Scientist: The target is the UPF0102 protein PaecuDRAFT_0552 from Paenibacillus.

Target sequence: MIKSNRIETGKIGEAAAERHLVEAGYLIRERNWRCRAGEVDIIAEQDGTMVVIEVRTRRSSSSAAFGLAAESVDFRKCQKVRMVTEIYLQTRKLSGRTVRFDVITVMLGADNTLINLTHIQNAF

Starting nanobody sequence: EVQLVESGGGLVQAGGSLRLSCAASGSTSNIDMMGWYRQAPGKQRVVVASIFSDGETFYSNSVKGRFTISRDNAKNTVYLQMNSLKPEDTAVYYCWLLKSEDNDYWGQGTQVTVSS

Predicted complex (target, then binder):
């Protein structure tokens, strides 16, 4: 494959996260929803709750897997995701719904196999 | 590097008005969006209003019809006119901006207190 870079890694991670959500009974509403303020990776629904998911994908061989700011909540990223979410809800006339913000971390091996997936509910 | 300086906060009685200003200085090229968040005691910081460089605006439902955001692109300054203030508008108000390359910056906040 001629695209074995960060774009491909992110797509693989998002696909793994989506499969996890579907298998856990979530309804997927949006993938990579974007407005001028930014982008949200996955928007799903669980029991009437809107669940906004940030997907973070890592490779087990990278130094980023060991000393990550991504394991701590990045305040600036979280506020951007919250703004994009508010815009989405108004656009879809879903204001007033309960909203939850989750993180799914995906660890891939060098051959893009899934090593581990962690779903952290109410992560931010 | 961008610095944001808010002004205009204070104490006001319910039904009153305040006007917040936020001036950006430093590396101010390519500012795409400016806006305001607020954080009430014990609550999470939430969006109030935003405005893009072309004048397009967004308001949270809690402030629609009462607050008006505007910007002066030549001065890199954003304004928030807050009318018909309610005690629930009491919060620290933070100026925020987004540059085209997905870099964002925050002010230190200005207190708005609305007494009944």
């Amino acid at each position: 494959m001629i695209k074995s870079n960060r774009i491909e890694t992110g797509k693989i991670g998002e696909a793994a996260a989506e499969r996890h959500l579907v298998e856990a009974g979530y309804l997927i509403r949006e993938r990579n929803w974007r407005c001028r303020a930014g982008e949200v990776d996955i928007i799903a629904e669980q029991d009437g709750t809107m669940v906004v998911i940030e997907v973070r994908t890592r490779r087990s061989s990278s130094s980023a897997a060991f000393g990550l700011a991504a394991e701590s909540v990045d305040f600036r990223k979280c506020q951007k995701v919250r703004m994009v979410t508010e815009i989405y809800l108004q656009t879809r006339k879903l204001s007033g719904r309960t909203v939850r913000f989750d993180v799914i971390t995906v660890m891939l091996g060098a051959d893009n196999t899934l090593i581990n997936l962690t779903h952290i509910q109410n992560a931010f | 590097e961008v610095q944001l300086v808010e002004s205009g906060g204070g104490l006001v009685q319910a039904g009153g008005s305040l006007r917040l200003s936020c001036a950006a200085s430093g590396s101010t090229s390519n500012i795409d969006m400016m806006g305001w968040y607020r954080q009430a005691p014990g609550k999470q910081r939430v969006v109030v209003a935003s405005i893009f460089s072309d004048g397009e605006t967004f308001y949270s439902n809690s402030v629609k019809g009462r607050f008006t955001i505007s910007r002066d692109n030549a001065k890199n300054t954003v304004y928030l006119q807050m009318n018909s203030l309610k005690p629930e508008d009491t919060a620290v108000y933070y100026c925020w901006l987004l540059k085209s390359e997905d870099n964002d910056y925050w002010g230190q906040g200005t207190q708005v207190t609305v007494s009944s």

All structures and binding outcomes here are computed predictions, not measurements.

Numbering sequentially along each chain, what does D104N do in the nanobody's CDR3?

Colleague: Predicted binding is reduced. The edit removes a negative charge, but neither version settles into a reliable pose on the target, so contacts can't explain the drop. We keep the starting design.

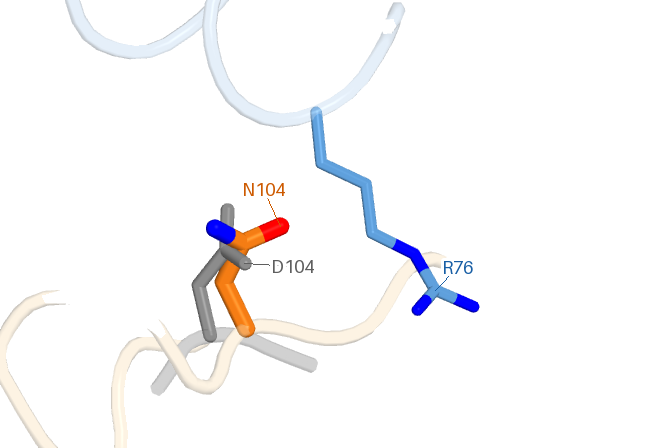
D104N near target Arg76, with the old side chain in gray, the new one in orange and target residues in blue. These views use one predicted model apiece and draw its polar contacts as dashes; the text counts only contacts that most of the models share.

Scientist: What about S50N+F58D in CDR2, together with L98F in CDR3?

Colleague: That design also has reduced predicted binding. Its placement on the target remains uncertain, and the edits can't be judged separately. None is kept.

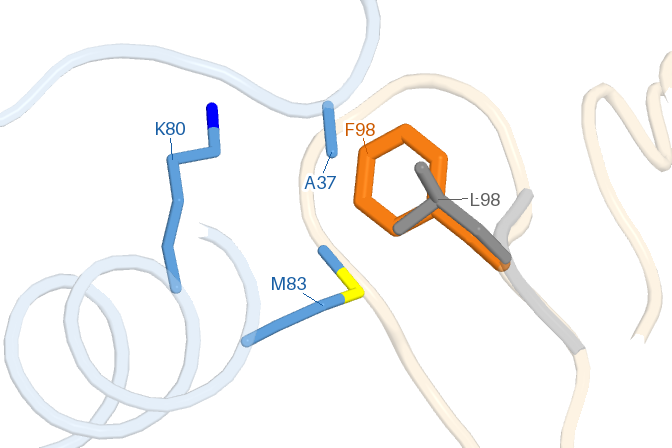
L98F with target Ala37, Lys80 and Met83, the old binder laid onto the new pose.

Scientist: And F58Y+L98M?

Colleague: Predicted binding is greatly improved. A well-defined pose appears, with binder Tyr58 resting against Ile87 and Gln90 on a target helix, and binder Met98 against Ala37 in a target loop. Tyrosine's hydroxyl may suit that partly polar surface, and flexible methionine may fit the loop better than branched leucine, though neither edit can be credited alone. This becomes the best design so far.

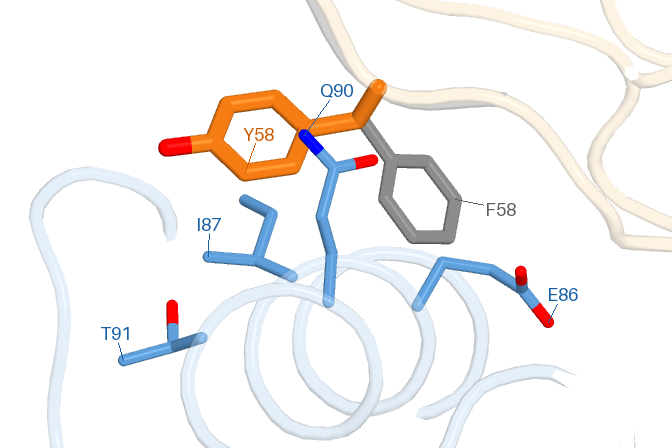
F58Y with target Glu86, Ile87, Gln90 and Thr91, the old binder laid onto the new pose.

Scientist: From there, how does T57L+Y58W+E101D fare?

Colleague: It brings a large reduction in predicted binding. Binder Glu101 had a salt bridge to target Arg34, contact with Gly38 and a backbone hydrogen bond to Lys80. Asp101 keeps none of these, perhaps because it is a carbon shorter. Binder Leu57 loses Thr57's backbone hydrogen bond to target Gln90, and framework Tyr37 lets go of target Gln79 and Met83. Binder Trp58 adds target Glu86, and binder Phe52 and Asn61 gain contacts, but these apparently don't compensate.

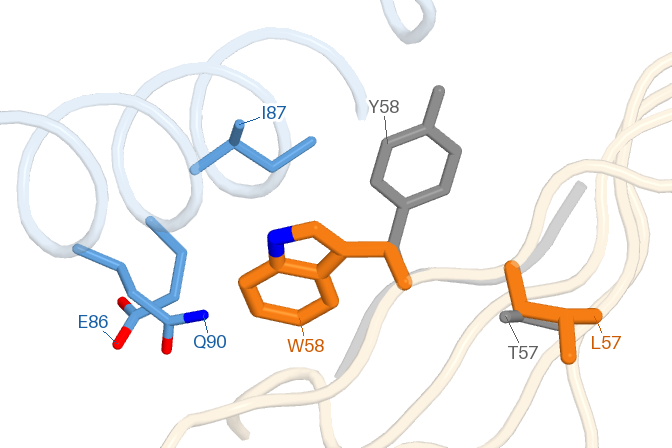
Y58W+T57L with target Glu86, Ile87 and Gln90, the old binder laid onto the new pose.

Scientist: What happens with M33S in CDR1 plus T57S in CDR2?

Colleague: Predicted binding is sharply reduced, and the pose becomes unreliable. Binder Met33 lay against target Met83, a hydrophobic contact that small, polar serine is poorly suited to replace. Thr57's backbone bond to target Gln90 could also suffer, so either edit may contribute.

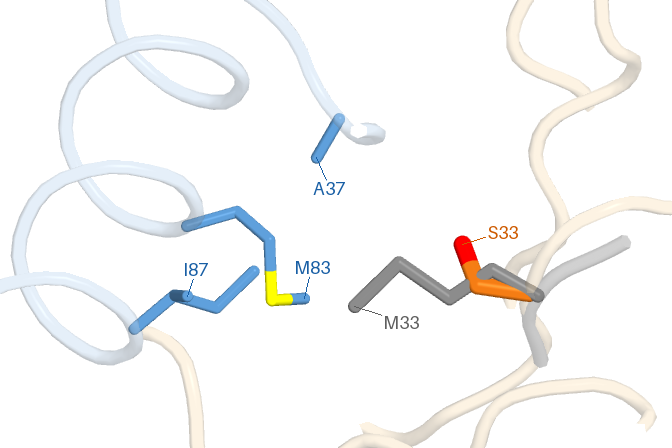
M33S with target Ala37, Met83 and Ile87, the variant laid onto the earlier design's pose.

Scientist: How about D32N+N103D?

Colleague: Predicted binding is essentially unchanged. Binder Asp32's salt bridge to target Arg36 fades to a slight touch with neutral asparagine. Binder position 103, previously without a stable partner, now brushes target Arg76. Either that salt bridge matters little or the edits offset each other. We keep neither.

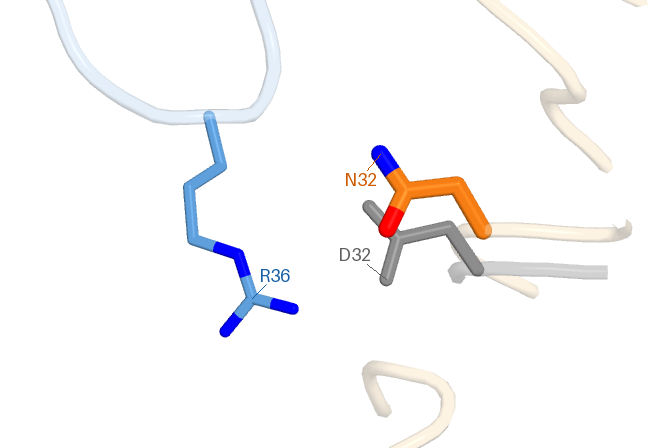
D32N beside target Arg36.

Scientist: And D102Q, in CDR3?

Colleague: It leaves predicted binding about the same. Neither aspartate nor glutamine makes lasting contact with the target here, which probably explains why the charge is dispensable. Asp102 stays.

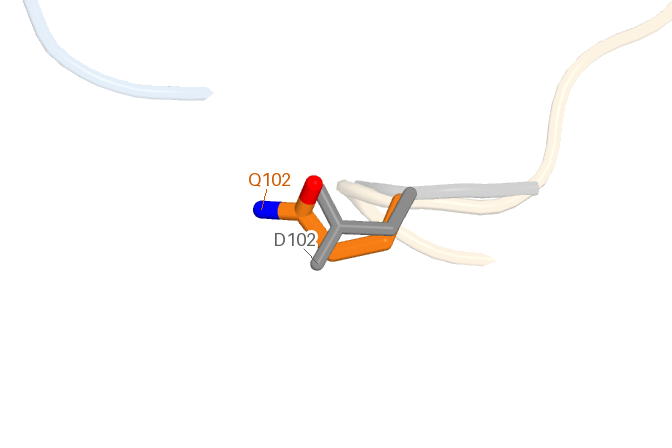
D102Q, with no target residue close enough to be drawn.

Scientist: What does D32T+S53D+Y59F give?

Colleague: Improved predicted binding. Binder Thr32 gives up the salt bridge to target Arg36, but Asp53 forms one where serine only grazed that residue. Binder Tyr59 was in marginal contact with target Glu86 and Gln90, whereas Phe59 hydrogen-bonds to Gln90 through its backbone. CDR2 may be a better place from which to meet the arginine's positive charge, though the edits share the credit. All carry forward in the best design so far.

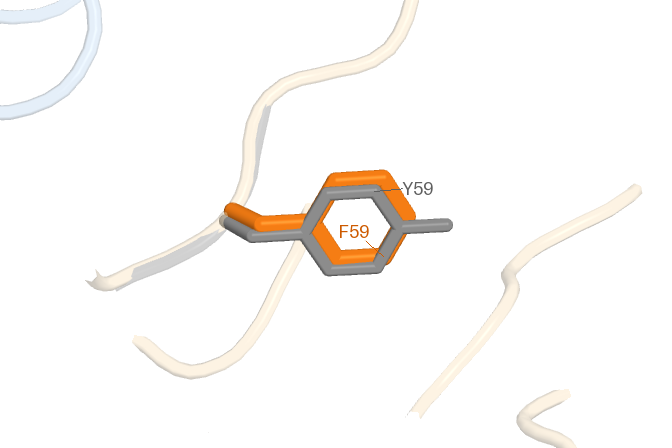
Y59F, with no target residue close enough to be drawn.

Scientist: Does T32I change anything?

Colleague: Predicted binding is effectively unchanged. Like threonine, binder Ile32 only skims target Arg36, so the more hydrophobic side chain seems to have little to bury itself against. Thr32 stays.

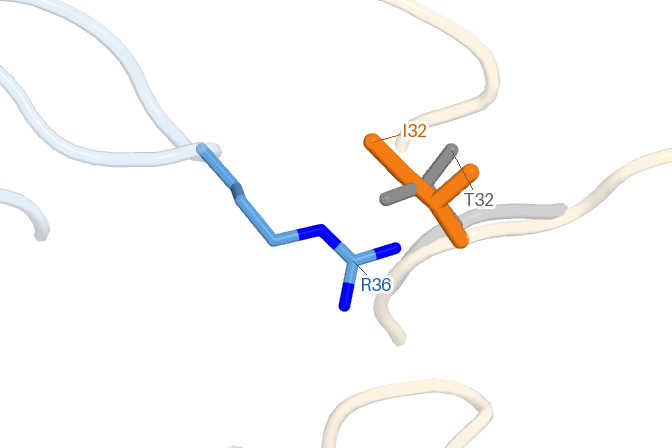
T32I beside target Arg36.

Scientist: And M33L, next door?

Colleague: Predicted binding is improved. Binder Met33 lay against target Met83 and Ile87, while Leu33 keeps only Met83, so the contacts alone don't explain the gain. Leucine is hydrophobic too but less flexible, and may give up less freedom on binding. It joins the best design so far.

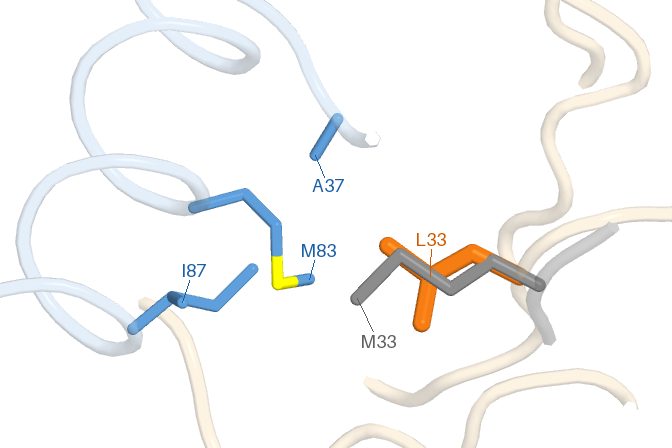
M33L with target Ala37, Met83 and Ile87.

Scientist: What about L33W+D54W+E101W?

Colleague: Predicted binding is heavily reduced, and no dependable pose remains. Bulky tryptophans replace binder Leu33, which touched target Met83, and the acids Asp54 and Glu101, which paired with target Arg36 and Arg34. Crowding and lost charge pairing are both plausible causes.

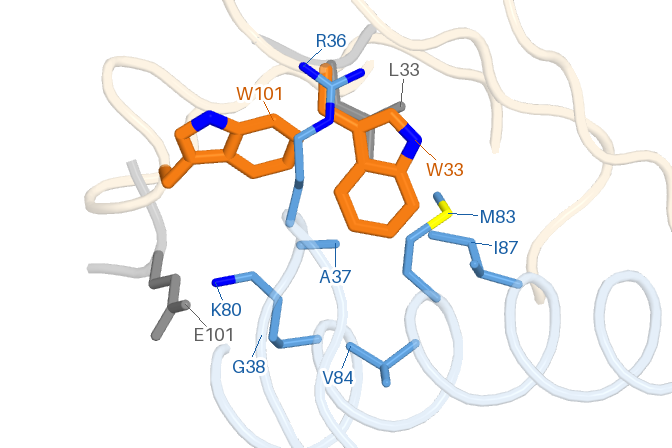
E101W+L33W with target residues including Arg36, Gly38, Lys80 and Met83, the variant laid onto the earlier design's pose.

Scientist: How does D54Q+M98F do?

Colleague: There is a large reduction in predicted binding. Neutral binder Gln54 has only a faint contact with target Arg36 in place of a salt bridge. Binder Phe98 keeps target Ala37 and adds Lys80, and binder Thr32 settles against Arg36. But binder Glu101, though unedited, loses target Arg34, Gly38 and Lys80. The rigid ring may displace that part of CDR3, although its effect can't be separated from the lost charge.

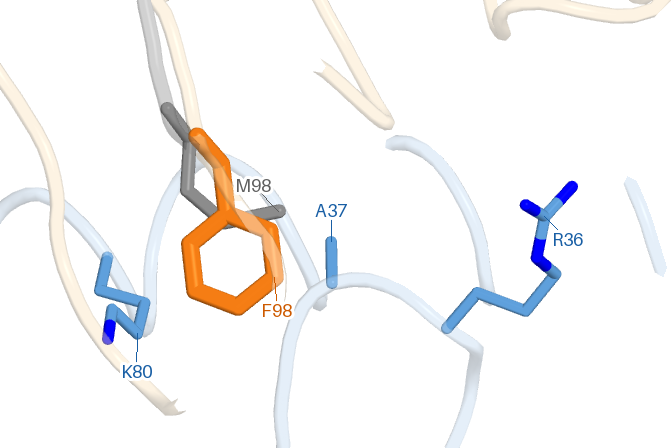
M98F with target Arg36, Ala37 and Lys80.

Scientist: And F59K?

Colleague: Predicted binding is about unchanged. Binder Lys59 keeps the hydrogen bond to target Gln90, presumably because that bond uses the backbone. Binder Lys64 loses its hydrogen bond to target Ser95 at no evident cost. Phe59 stays.

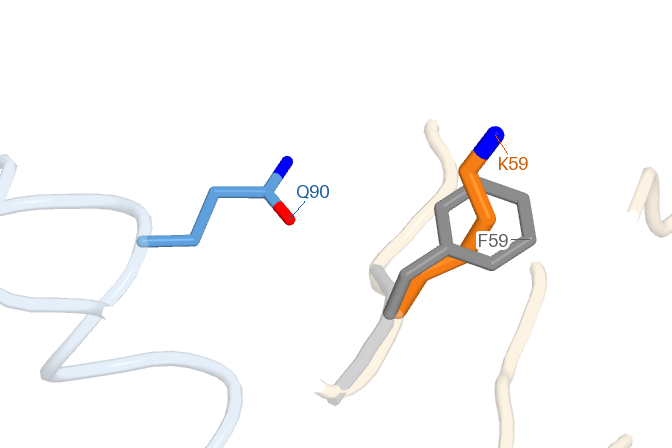
F59K beside target Gln90.

Scientist: What comes of F52N+Y58M, both in CDR2?

Colleague: Predicted binding is greatly reduced, and the nanobody's placement becomes uncertain. Binder Phe52 lay against target Arg36 and Ile87, and Tyr58 against Ile87 and Gln90. The design removes both rings, whose broad faces probably cover that surface better than asparagine and methionine can.

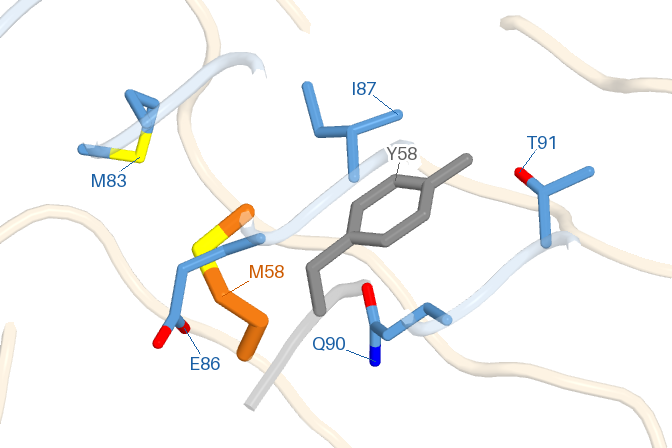
Y58M with target Met83, Glu86, Ile87, Gln90 and Thr91.

Scientist: And F52N+D54S+T57S?

Colleague: Again predicted binding is much reduced, with no trustworthy pose. Target Arg36 loses both the ring of binder Phe52 and the charge of Asp54, while Thr57, bonded to target Gln90, changes too. Keeping Tyr58 isn't enough. F52N is common to this design and the previous one, which makes it a suspect without isolating it.

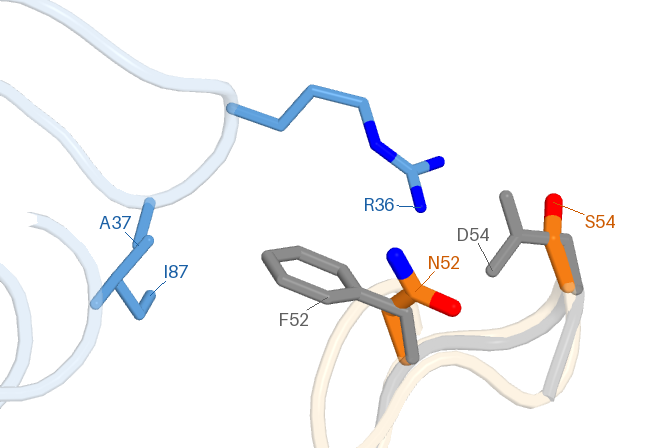
F52N+D54S with target Arg36, Ala37 and Ile87, the variant laid onto the earlier design's pose.

Scientist: What does S50I do by itself?

Colleague: It leaves predicted binding sharply reduced. Binder Ser50 sat against target Met83, yet the larger isoleucine only grazes Met83 and Ile87. Binder Leu33 shifts from Met83 to target Ala37, and framework Tyr37 and Val47 lose their packing against target Gln79 and Arg82. New polar contacts, from binder Glu56 to target Arg36 and binder Asn61 to target Ser95, don't make up for it. The branched side chain probably lacks room and pushes the nanobody out of position.

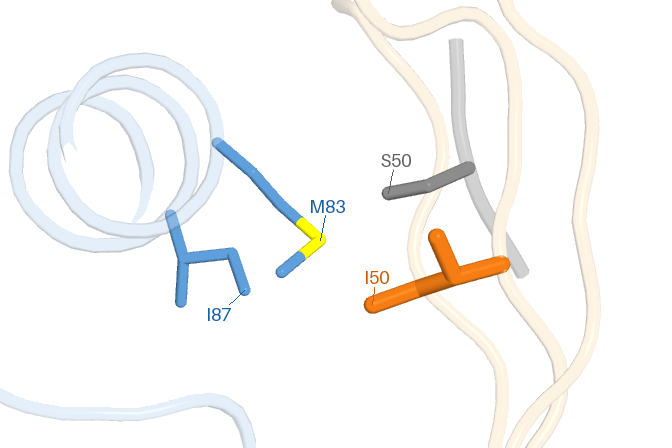
S50I with target Met83 and Ile87.

Scientist: How about F59L?

Colleague: Predicted binding is more or less unchanged. Binder Leu59 holds the same backbone hydrogen bond to target Gln90 as phenylalanine and lysine do, again suggesting that this side chain matters little. We keep Phe59.

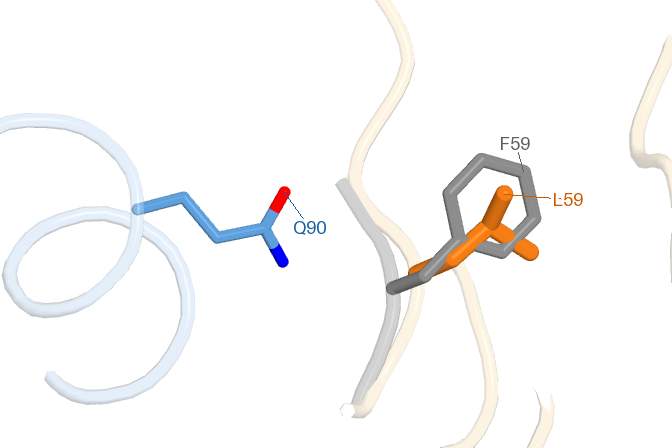
F59L beside target Gln90.

Scientist: And L33Y?

Colleague: This edit alone causes a large reduction in predicted binding, and the pose is no longer reliable. Where binder Leu33 fitted against target Met83, tyrosine's long, rigid ring and polar tip are probably hard to accommodate. That agrees with the designs carrying serine or tryptophan here: the site seems to favor a medium-sized hydrophobic side chain.

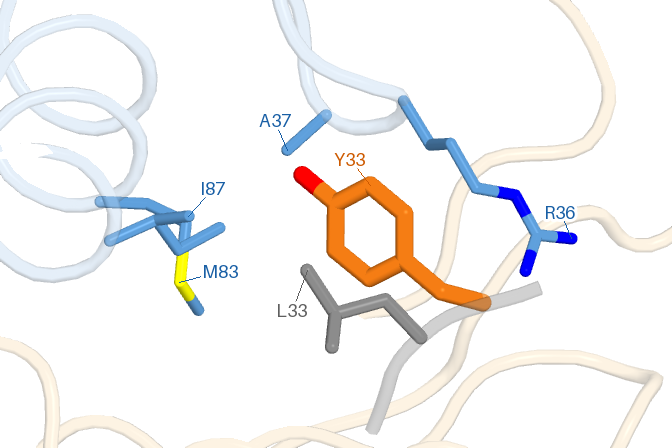
L33Y with target Arg36, Ala37, Met83 and Ile87.

Scientist: What about T32I+Y58L+D104N?

Colleague: Predicted binding is substantially reduced. Binder Ile32 still only skims target Arg36. Leu58 keeps Tyr58's partners, target Ile87 and Gln90, and adds Glu86, but neighboring Phe59 loses its backbone bond to Gln90. Binder Asn104 merely brushes target Arg76, where Asp104 made a backbone hydrogen bond. Since T32I alone made little difference, the other edits are likelier causes, and D104N also reduced predicted binding in the starting design.

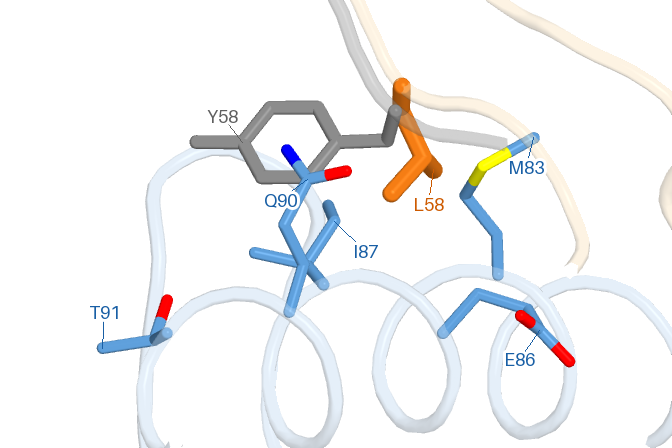
Y58L with target Met83, Glu86, Ile87, Gln90 and Thr91.

Scientist: Which design is best overall?

Colleague: The one carrying D32T+M33L+S53D+F58Y+Y59F+L98M. Its predicted binding is greatly improved over the start, and its interface is confidently modelled.

Final sequence: EVQLVESGGGLVQAGGSLRLSCAASGSTSNITLMGWYRQAPGKQRVVVASIFDDGETYFSNSVKGRFTISRDNAKNTVYLQMNSLKPEDTAVYYCWLMKSEDNDYWGQGTQVTVSS

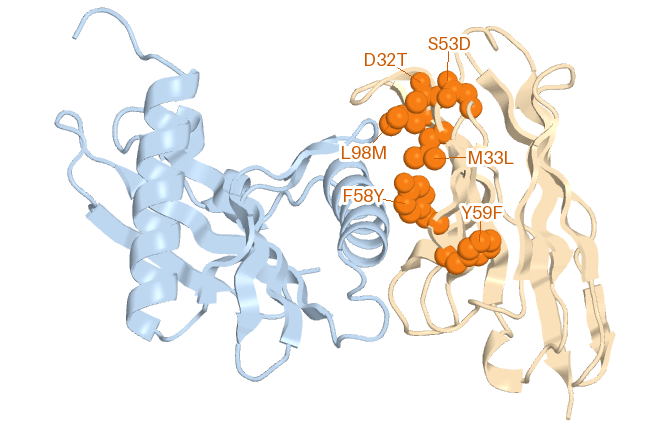
The whole final complex, with the target in pale blue, the binder in pale orange and side chains that differ from the start as orange spheres.

Scientist: So what does this target want from a binder?

Colleague: The predictions favor a close fit along its helical face, centered on target Met83. Binder Leu33, Tyr37, Val47, Ser50 and Trp96 surround that residue, while framework Arg45 and Trp106 cover target Phe75. Single edits give the clearest guidance: a medium-sized hydrophobic side chain at binder position 33, with leucine ahead of methionine, and a small one at 50.

Evidence from combined edits favors binder Phe52 and Tyr58 over target Ile87, and flexible Met98 against target Ala37. It also favors acids facing the target's arginines: binder Asp53 and Asp54 at Arg36, and the longer Glu101 at Arg34. Backbone hydrogen bonds from binder Thr57 and Phe59 to target Gln90, and from Asp104 to target Arg76, look worth preserving. Binder positions 32, 59 and 102 tolerate the substitutions tried there.

The models argue against a large ring at binder position 33, added bulk at 50 and, less directly, removing the rings at 52 and 58 or the acids at 54, 101 and 104. They also warn against gaining a new contact at the cost of dislodging those around it.